The target is an immunoglobulin V-set domain-containing protein from Salmoninae.

Target sequence: MYILATAVCLLGFASAQKVTNLNSCLTKEQNLRMDCEYELTALSPVPTCTYNLENNVVGSTDPAMSPDPTFKNRGTVTIMEGSTTCRLNLTGLSDDKPKNFTCTIKQKETVSKSSIVEKKLLLPCSAWSEHGSMLMMTVTSLVLLLEAKWL

Starting nanobody, numbered sequentially along the chain: EVQLQASGGGLVQAGGSLRLSCAASGRLYNVLAIAWFRQAPGKEREFVTAIRLLTGSTSYTDSVKGRFTISRDNAKNTVYLEMNSLKPEDTAVYYCATSRAGGNLDYSLESSYAYWGQGTQVTVSS

Computed backbone of the complex, before any changes:
């Protein structure tokens, strides 16, 4: 009787926004950087991005989302220009206990992805460059210097 | 892929107003900006305006600043160009286009846009 109704519900969810990746690294300043990569299915409204540690707001691009007092002035959230990436910069991450961070992207729908962060396991942000050009230039320079010394 | 339909052109007297529409359909994945360009007869296509979809920021070529406004529909995947105080120099075919990820971030350049709609003619008589 209601196969069409069931199919409509499934089709609605299949077209939803999503968060495709949530990555973390350590900056030169020893700050936590997280990159939340997402996909949108609509041109409007302007999306908002919020980061939570457990249930506490760390930072948001939504001015109505005030950070938890423990994160005031510590969590900066920016929607990056030129890519569908929302970046957190969090200062003052002091302990090594595992922490569950969640990135939430809201436009027409709300989608989230979570990642466990342990400071001691974080790689430098420069080592995780997916484009690799700085790393490749550095490695190439070191190889050329080593070969020059042997000659 | 993304498909774009530009509409709303027509004939208008100098000083008049028109609203152009750019309706987007298909995959809106990695669309970062929508822009309007225009091409007058015998001239190269030139940048008019762009809107950055993730931040809402806008830019305009100097000759249209204060007269033209780019905006987004709240409910539809449609971008508008409101053209006021039209001049005969605004006569052109107007095209909308979308950027792609990994492209040039200078949204005033044609090379920053991967998908183009068919144009709509705007004619401003004196």
């Amino acid at each position: 009787m209601y196969i069409l109704a069931t199919a409509v519900c499934l089709l609605g969810f299949a077209s939803a926004q999503k968060v495709t990746n949530l990555n973390s690294c350590l900056t030169k300043e020893q700050n936590l950087r997280m990159d939340c990569e997402y996909e949108l299915t609509a041109l409007s409204p302007v999306p908002t991005c919020t980061y939570n540690l457990e249930n506490n707001v760390v930072g948001s691009t939504d001015p109505a989302m005030s950070p938890d007092p423990t994160f005031k002035n510590r969590g900066t959230v920016t929607i990056m220009e030129g890519s569908t990436t929302c970046r957190l910069n969090l200062t003052g991450l002091s302990d090594d206990k595992p922490k569950n961070f969640t990135c939430t992207i809201k436009q027409k729908e709300t989608v989230s992805k979570s990642s466990i962060v342990e400071k001691k396991l974080l790689l430098p942000c420069s080592a995780w460059s997916e484009h690799g050009s700085m790393l490749m230039m550095t490695v190439t320079s070191l190889v050329l210097l080593l070969e020059a010394k042997w000659l | 892929e993304v498909q774009l339909q530009a509409s709303g052109g027509g004939l208008v007297q100098a000083g008049g107003s028109l609203r152009l529409s750019c309706a987007a359909s298909g995959r809106l994945y990695n669309v970062l900006a929508i822009a309007w360009f225009r091409q007058a007869p015998g001239k190269e296509r030139e940048f008019v305006t762009a809107i950055r979809l993730l931040t809402g920021s806008t830019s305009y070529t100097d000759s249209v600043k204060g007269r033209f406004t780019i905006s987004r529909d709240n409910a539809k995947n449609t971008v508008y160009l409101e053209m006021n105080s039209l001049k005969p120099e605004d006569t052109a075919v107007y095209y909308c286009a979308t950027s792609r990820a990994g492209g040039n971030l200078d949204y005033s350049l044609e090379s920053s846009y991967a998908y183009w709609g068919q144009g709509t003619q705007v004619t401003v008589s004196s």

All structures here are computed rather than measured, as is every verdict on whether a mutation strengthens, weakens or preserves binding.

What does L54G, in the nanobody's CDR2 loop, do to the starting design?

Prediction: The candidate ranks far lower. Leu54 rests against the target's Pro47, Ile79 and Thr84, and with glycine there the model finds no reliable binding pose. Glycine removes the side chain and loosens the backbone, so the likely cost is a lost hydrophobic anchor. The starting design remains the current lead.

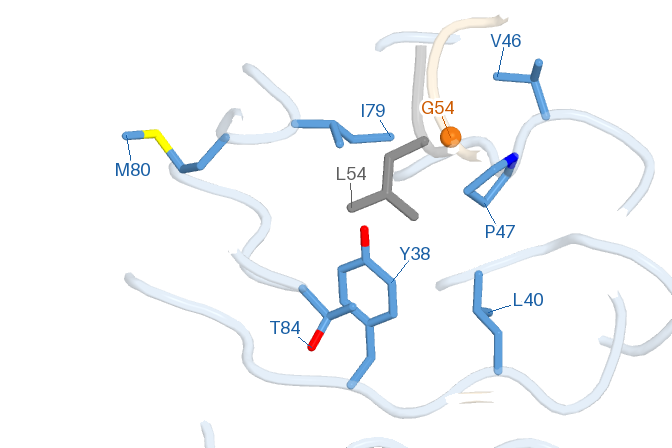
L54G overlaid on the earlier pose near target Pro47, Ile79 and Thr84, with the old side chain in gray, the new residue in orange and the target in blue. Throughout, dashed lines are the polar contacts of just the one model drawn; only those that persist from model to model count as bonds in the text.

How does V31I in CDR1 fare together with L54D?

Prediction: The pair is predicted to bind much worse and is dropped. Val31 only grazes the target's Leu43, while aspartate puts a charge where Leu54 meets a largely nonpolar patch. No dependable pose emerges. Burying that charge is the more obvious suspect, though the isoleucine is not tested alone.

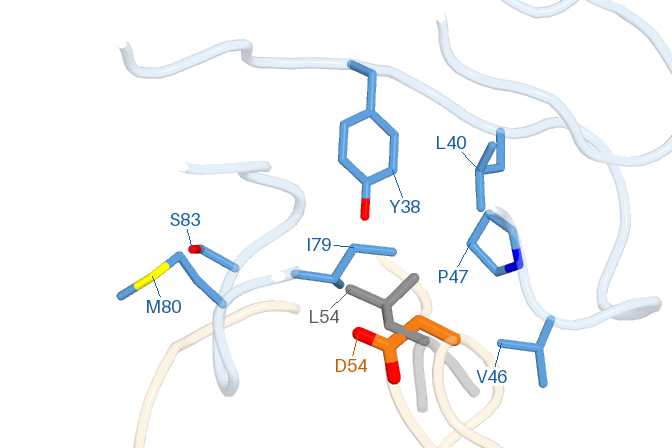
L54D overlaid on the earlier pose, near target Pro47 and Ile79.

What about N30G in CDR1 with R52K in CDR2?

Prediction: The modelled interface deteriorates sharply, so neither mutation is kept. Asn30 sits at the edge of contact with the target's Thr84, and Arg52 forms a salt bridge with the target's Glu81. The candidate cannot be placed with confidence. Lysine keeps the charge but lacks arginine's reach and hydrogen-bonding geometry, and glycine may make CDR1 too flexible. Either could be responsible.

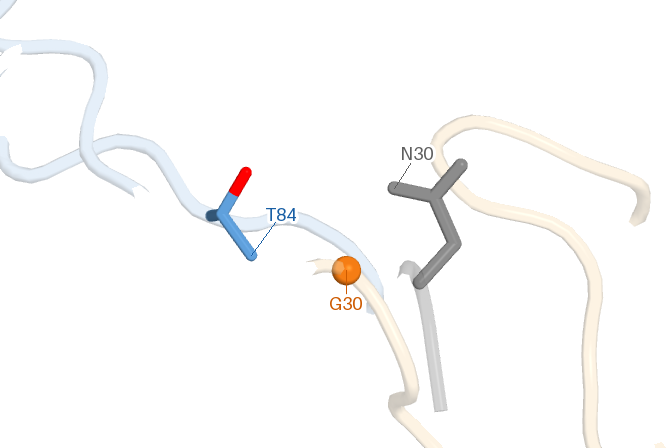
N30G beside target Thr84.

What happens with L105K in CDR3?

Prediction: The mutation is predicted to be harmless, with no gain that would replace the current lead. Leu105 lies against the target's Gly82, and lysine touches both Gly82 and Glu81 without forming a salt bridge. The binder's Leu53 also picks up contact with target Leu43. Position 105 apparently has room for a long, charged side chain.

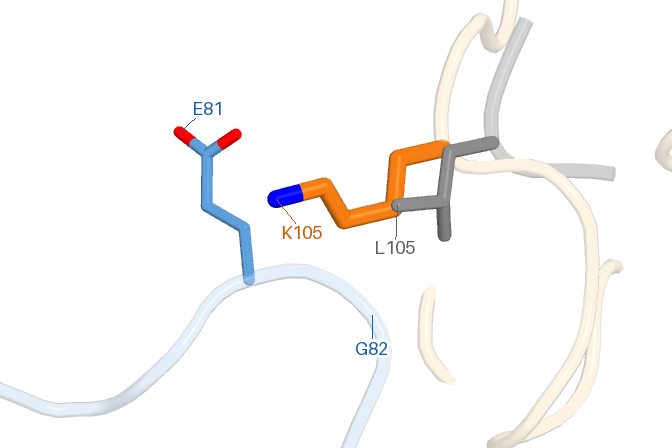
L105K beside target Glu81 and Gly82.

How do Y29N and L32H, both in CDR1, affect the design?

Prediction: This candidate comes out far behind and is set aside. In the current lead, Tyr29 leans on the target's Glu39 and Leu32 covers its Gly82 and Ser83. Asparagine offers less surface than tyrosine, and histidine is more polar than leucine. Weaker packing at either site might explain why no convincing pose is found.

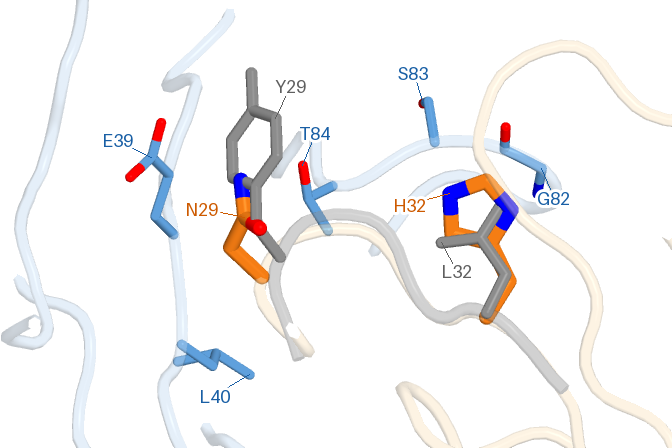
Y29N and L32H with target Glu39, Gly82 and Ser83.

Where does L54A combined with L105F rank?

Prediction: It ranks far below the current lead, which stays in place. Alanine is nonpolar, but probably too short to span the target's Pro47, Ile79 and Thr84 as Leu54 does. Phenylalanine adds a rigid ring where Leu105 meets target Gly82. The pose is uncertain, and although the result echoes L54G, the ring may contribute too.

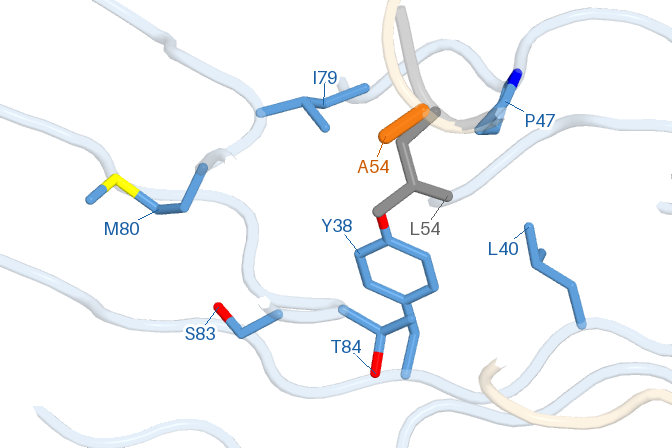
L54A overlaid on the earlier pose, near target Pro47, Ile79 and Thr84.

What is the effect of G56S in CDR2?

Prediction: The ranking is essentially unchanged, and the mutation is not carried forward. Serine, like the glycine before it, only brushes the target's Val46. The binder's Leu54 loses contact with target Thr84 at no evident cost, which suggests that Pro47 and Ile79 are its more important partners.

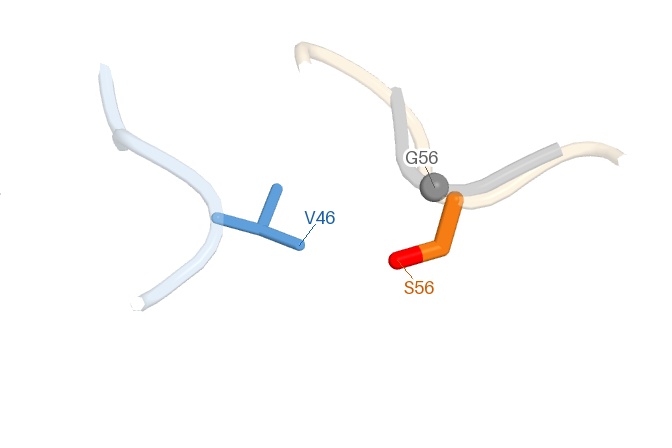
G56S beside target Val46.

How does the design respond to L28V in CDR1 plus T55V in CDR2?

Prediction: Together they are predicted to be very harmful, and both are discarded. Leu28 nestles against the target's Thr41 and Leu43, whereas Thr55 hardly reaches its Val46. The model gives no trustworthy pose for the two valines. The shorter side chain at position 28 may leave a gap, but the loss of the hydroxyl at 55 cannot be excluded as a cause.

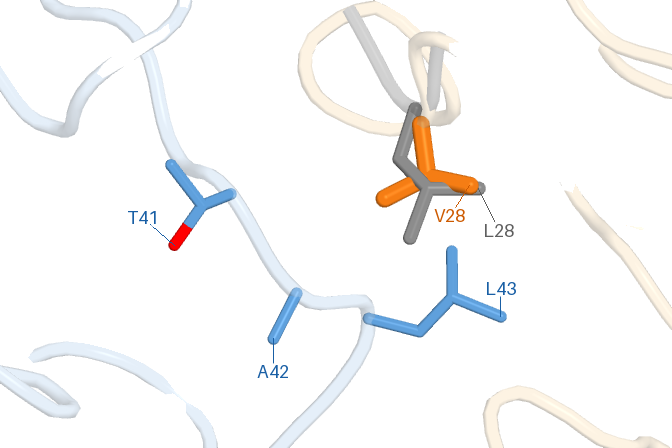
L28V with target Thr41, Ala42 and Leu43.

What does L28F do on its own?

Prediction: The candidate is predicted to bind worse, so Leu28 stays. Phenylalanine touches the same target residues as leucine, Thr41 and Leu43, and the contacts alone do not explain the drop. A broad, flat ring may simply fit this spot less well.

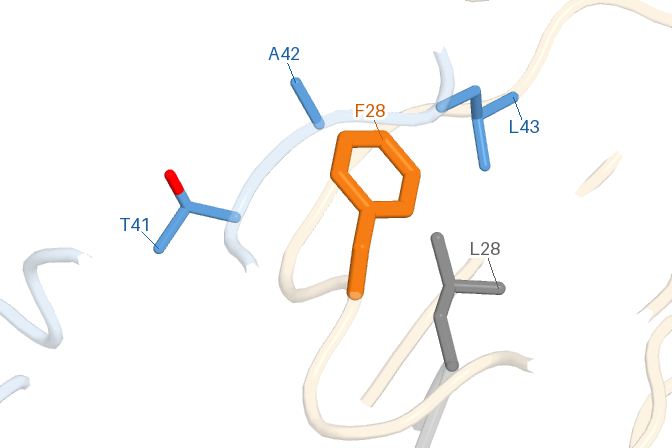
L28F with target Thr41, Ala42 and Leu43.

What follows from pairing N30D with L32K in CDR1?

Prediction: The pair ranks much lower and is not kept. It puts a negative charge where Asn30 skims the target's Thr84, and a positive one where Leu32 lies over its Gly82 and Ser83. No reliable pose results. None of those target residues offers a countercharge, so either substitution could be costly to bury.

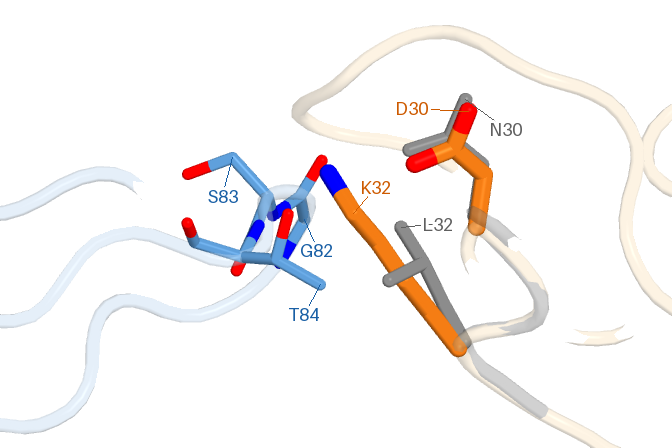
N30D and L32K overlaid on the earlier pose, near target Gly82, Ser83 and Thr84.

How do T55R and G56N, neighbors in CDR2, fare together?

Prediction: The modelled interface improves, and this candidate becomes the current lead. Thr55 and Gly56 both make only glancing contact with the target's Val46. Arg55 now lies along target Glu81, forms a salt bridge with it and hydrogen bonds to the backbone of Ile79, while Asn56 settles against Val46.

Elsewhere, the binder's Val31 gains packing on target Leu43 and its Leu105 on Glu81, while Leu54 lets go of Thr84. Arginine's long side chain and charged tip suit an acidic residue beside an available backbone carbonyl. That is a plausible source of the gain, but neither mutation is tested alone.

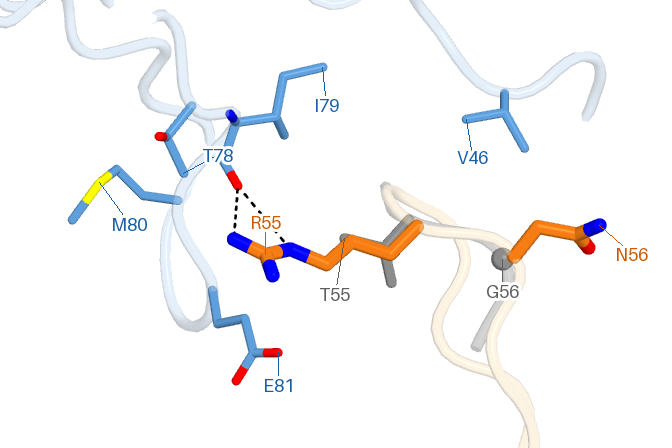
T55R and G56N with target Val46, Ile79 and Glu81.

What does L28I do to this new lead?

Prediction: It comes out ahead in the prediction and takes over as the current lead, retaining Arg55 and Asn56. In the previous lead, Leu28 packs only against the target's Leu43, whereas Ile28 reaches Thr41, Ala42 and Leu43. The binder's Asn30 also gains hydrogen bonds to the backbone of target Leu40 and packs against Thr84, though Leu105 loses touch with target Glu81.

Isoleucine is the same size as leucine but branches closer to the backbone, and that shape may seat CDR1 more snugly. Valine branches the same way and fared poorly alongside T55V, so length may matter as well.

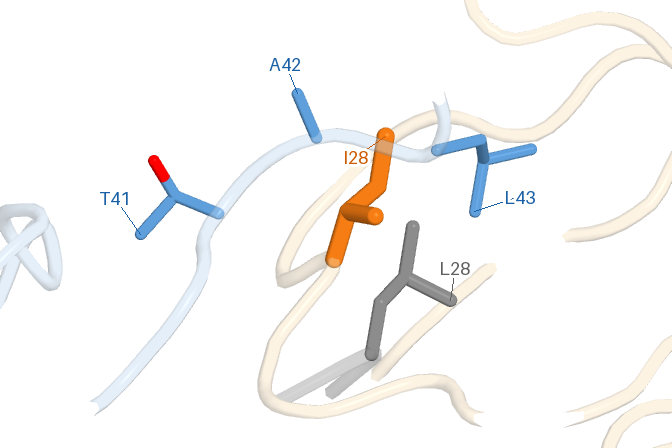
L28I with target Thr41, Ala42 and Leu43.

What happens when I28P is combined with R55T?

Prediction: The candidate falls far behind, leaving the current lead as it is. Proline replaces the side chain that spans target Thr41 to Leu43 and constrains the CDR1 backbone. Threonine cannot reproduce Arg55's salt bridge to target Glu81. No confident placement is found, and since earlier designs do adopt a pose with Thr55, proline is the stronger suspect.

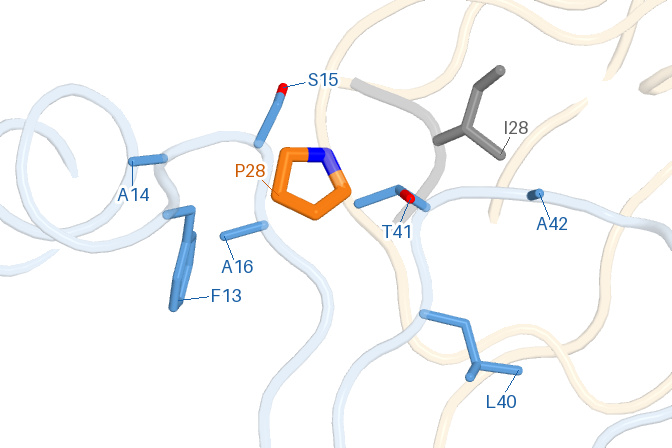
I28P near target Leu40, Thr41 and Ala42.

How does L54N compare with the current lead?

Prediction: It is predicted to bind far worse and is dropped. Leu54 contacts the target's Pro47 and Ile79. Asparagine keeps Ile79 and adds a hydrogen bond to the backbone of target Ser83, but gives up Pro47. The binder's Arg55 also gains packing on target Glu81. These additions apparently cannot make up for the lost hydrophobic bulk, a reading that also fits the glycine, alanine and aspartate candidates.

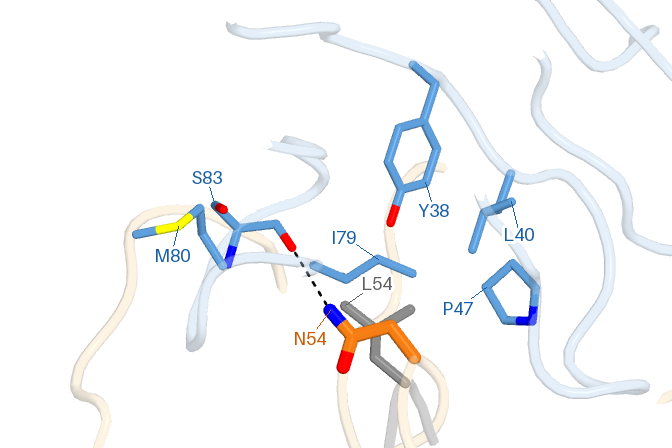
L54N near target Pro47, Ile79 and Ser83.

What is the effect of I28F?

Prediction: The modelled interface deteriorates severely, so Ile28 is retained. Where isoleucine lies along the target's Thr41, Ala42 and Leu43, phenylalanine makes no consistent contact. The binder also loses the backbone-to-backbone hydrogen bond from Asn30 to target Leu40, and Leu53's packing on target Leu43. As with L28F, the ring seems a poor fit, and here it appears to unsettle other contacts too.

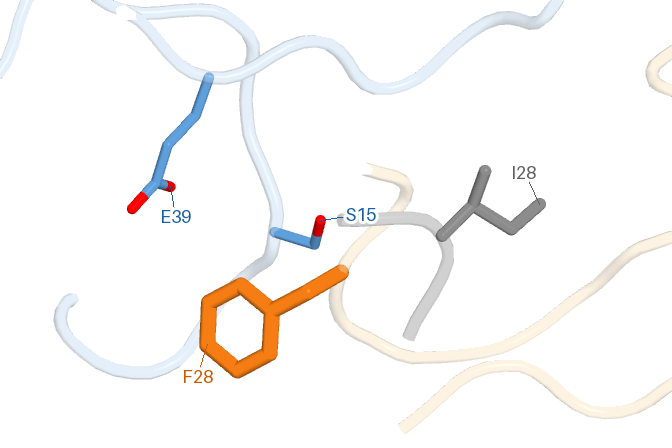
I28F with the previous binder overlaid on the new pose, near target Ser15 and Glu39.

Where do V31S and L32E, both in CDR1, leave the design?

Prediction: They rank far lower and are not adopted. Serine removes nonpolar surface from Val31's contact with target Leu43. Glutamate replaces Leu32 over target Gly82 and Ser83, bringing a negative charge near Glu81. The model settles on no dependable pose. Every candidate that makes position 32 polar or charged fares badly, though each carries a second mutation.

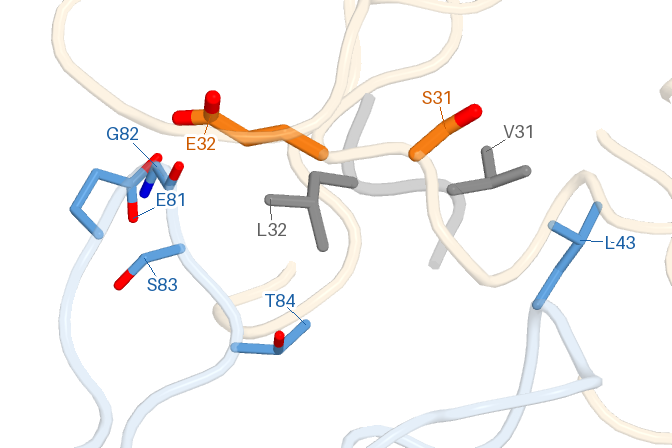
V31S and L32E overlaid on the earlier pose, near target Leu43, Glu81, Gly82 and Ser83.

The best design overall carries L28I, T55R and G56N. It ranks far higher than the starting nanobody, and its predicted interface is moderately confident.

Final sequence: EVQLQASGGGLVQAGGSLRLSCAASGRIYNVLAIAWFRQAPGKEREFVTAIRLLRNSTSYTDSVKGRFTISRDNAKNTVYLEMNSLKPEDTAVYYCATSRAGGNLDYSLESSYAYWGQGTQVTVSS

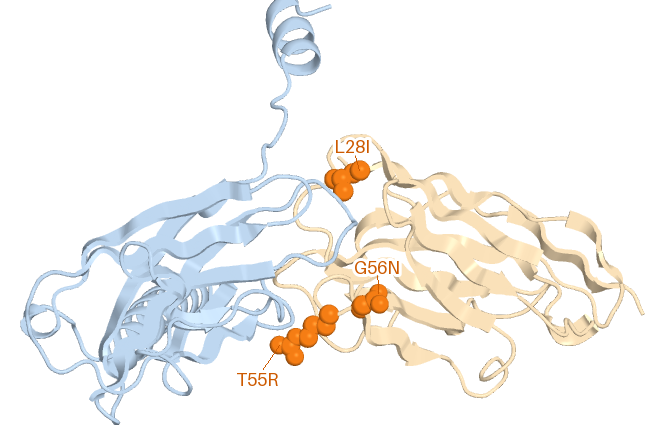
The final complex, with the target in pale blue, the binder in pale orange and the side chains changed from the start as orange spheres.

For this target, the predictions favor aliphatic side chains of the right size and shape at binder positions 28 and 54. Isoleucine does best at 28, along the target's Thr41 to Leu43 loop, and leucine at 54, against its Pro47 and Ile79. Target Leu43 is a hub, also contacted by the binder's Val31, Ile34 and Leu53, while Leu32 covers target Gly82 and Ser83.

Around that packing, the favored design places Arg52 and Arg55 against target Glu81, with Asn56 beside Val46. It also makes hydrogen bonds to the target's backbone, from Asn30 to Leu40, Arg55 to Ile79 and Gly102 to Gly82. Framework residues Arg72, Asp73 and Asn77 hold target Leu43 and Ser44, although no candidate tests them. Serine at 56 and lysine at 105 look tolerated in the starting design, but bring no gain.

The predictions argue most clearly against phenylalanine at binder position 28 and small or polar residues at 54. On the weaker evidence of paired mutations, they also discourage valine or proline at 28, polar or charged residues at 32, and giving up arginine at 52 or 55.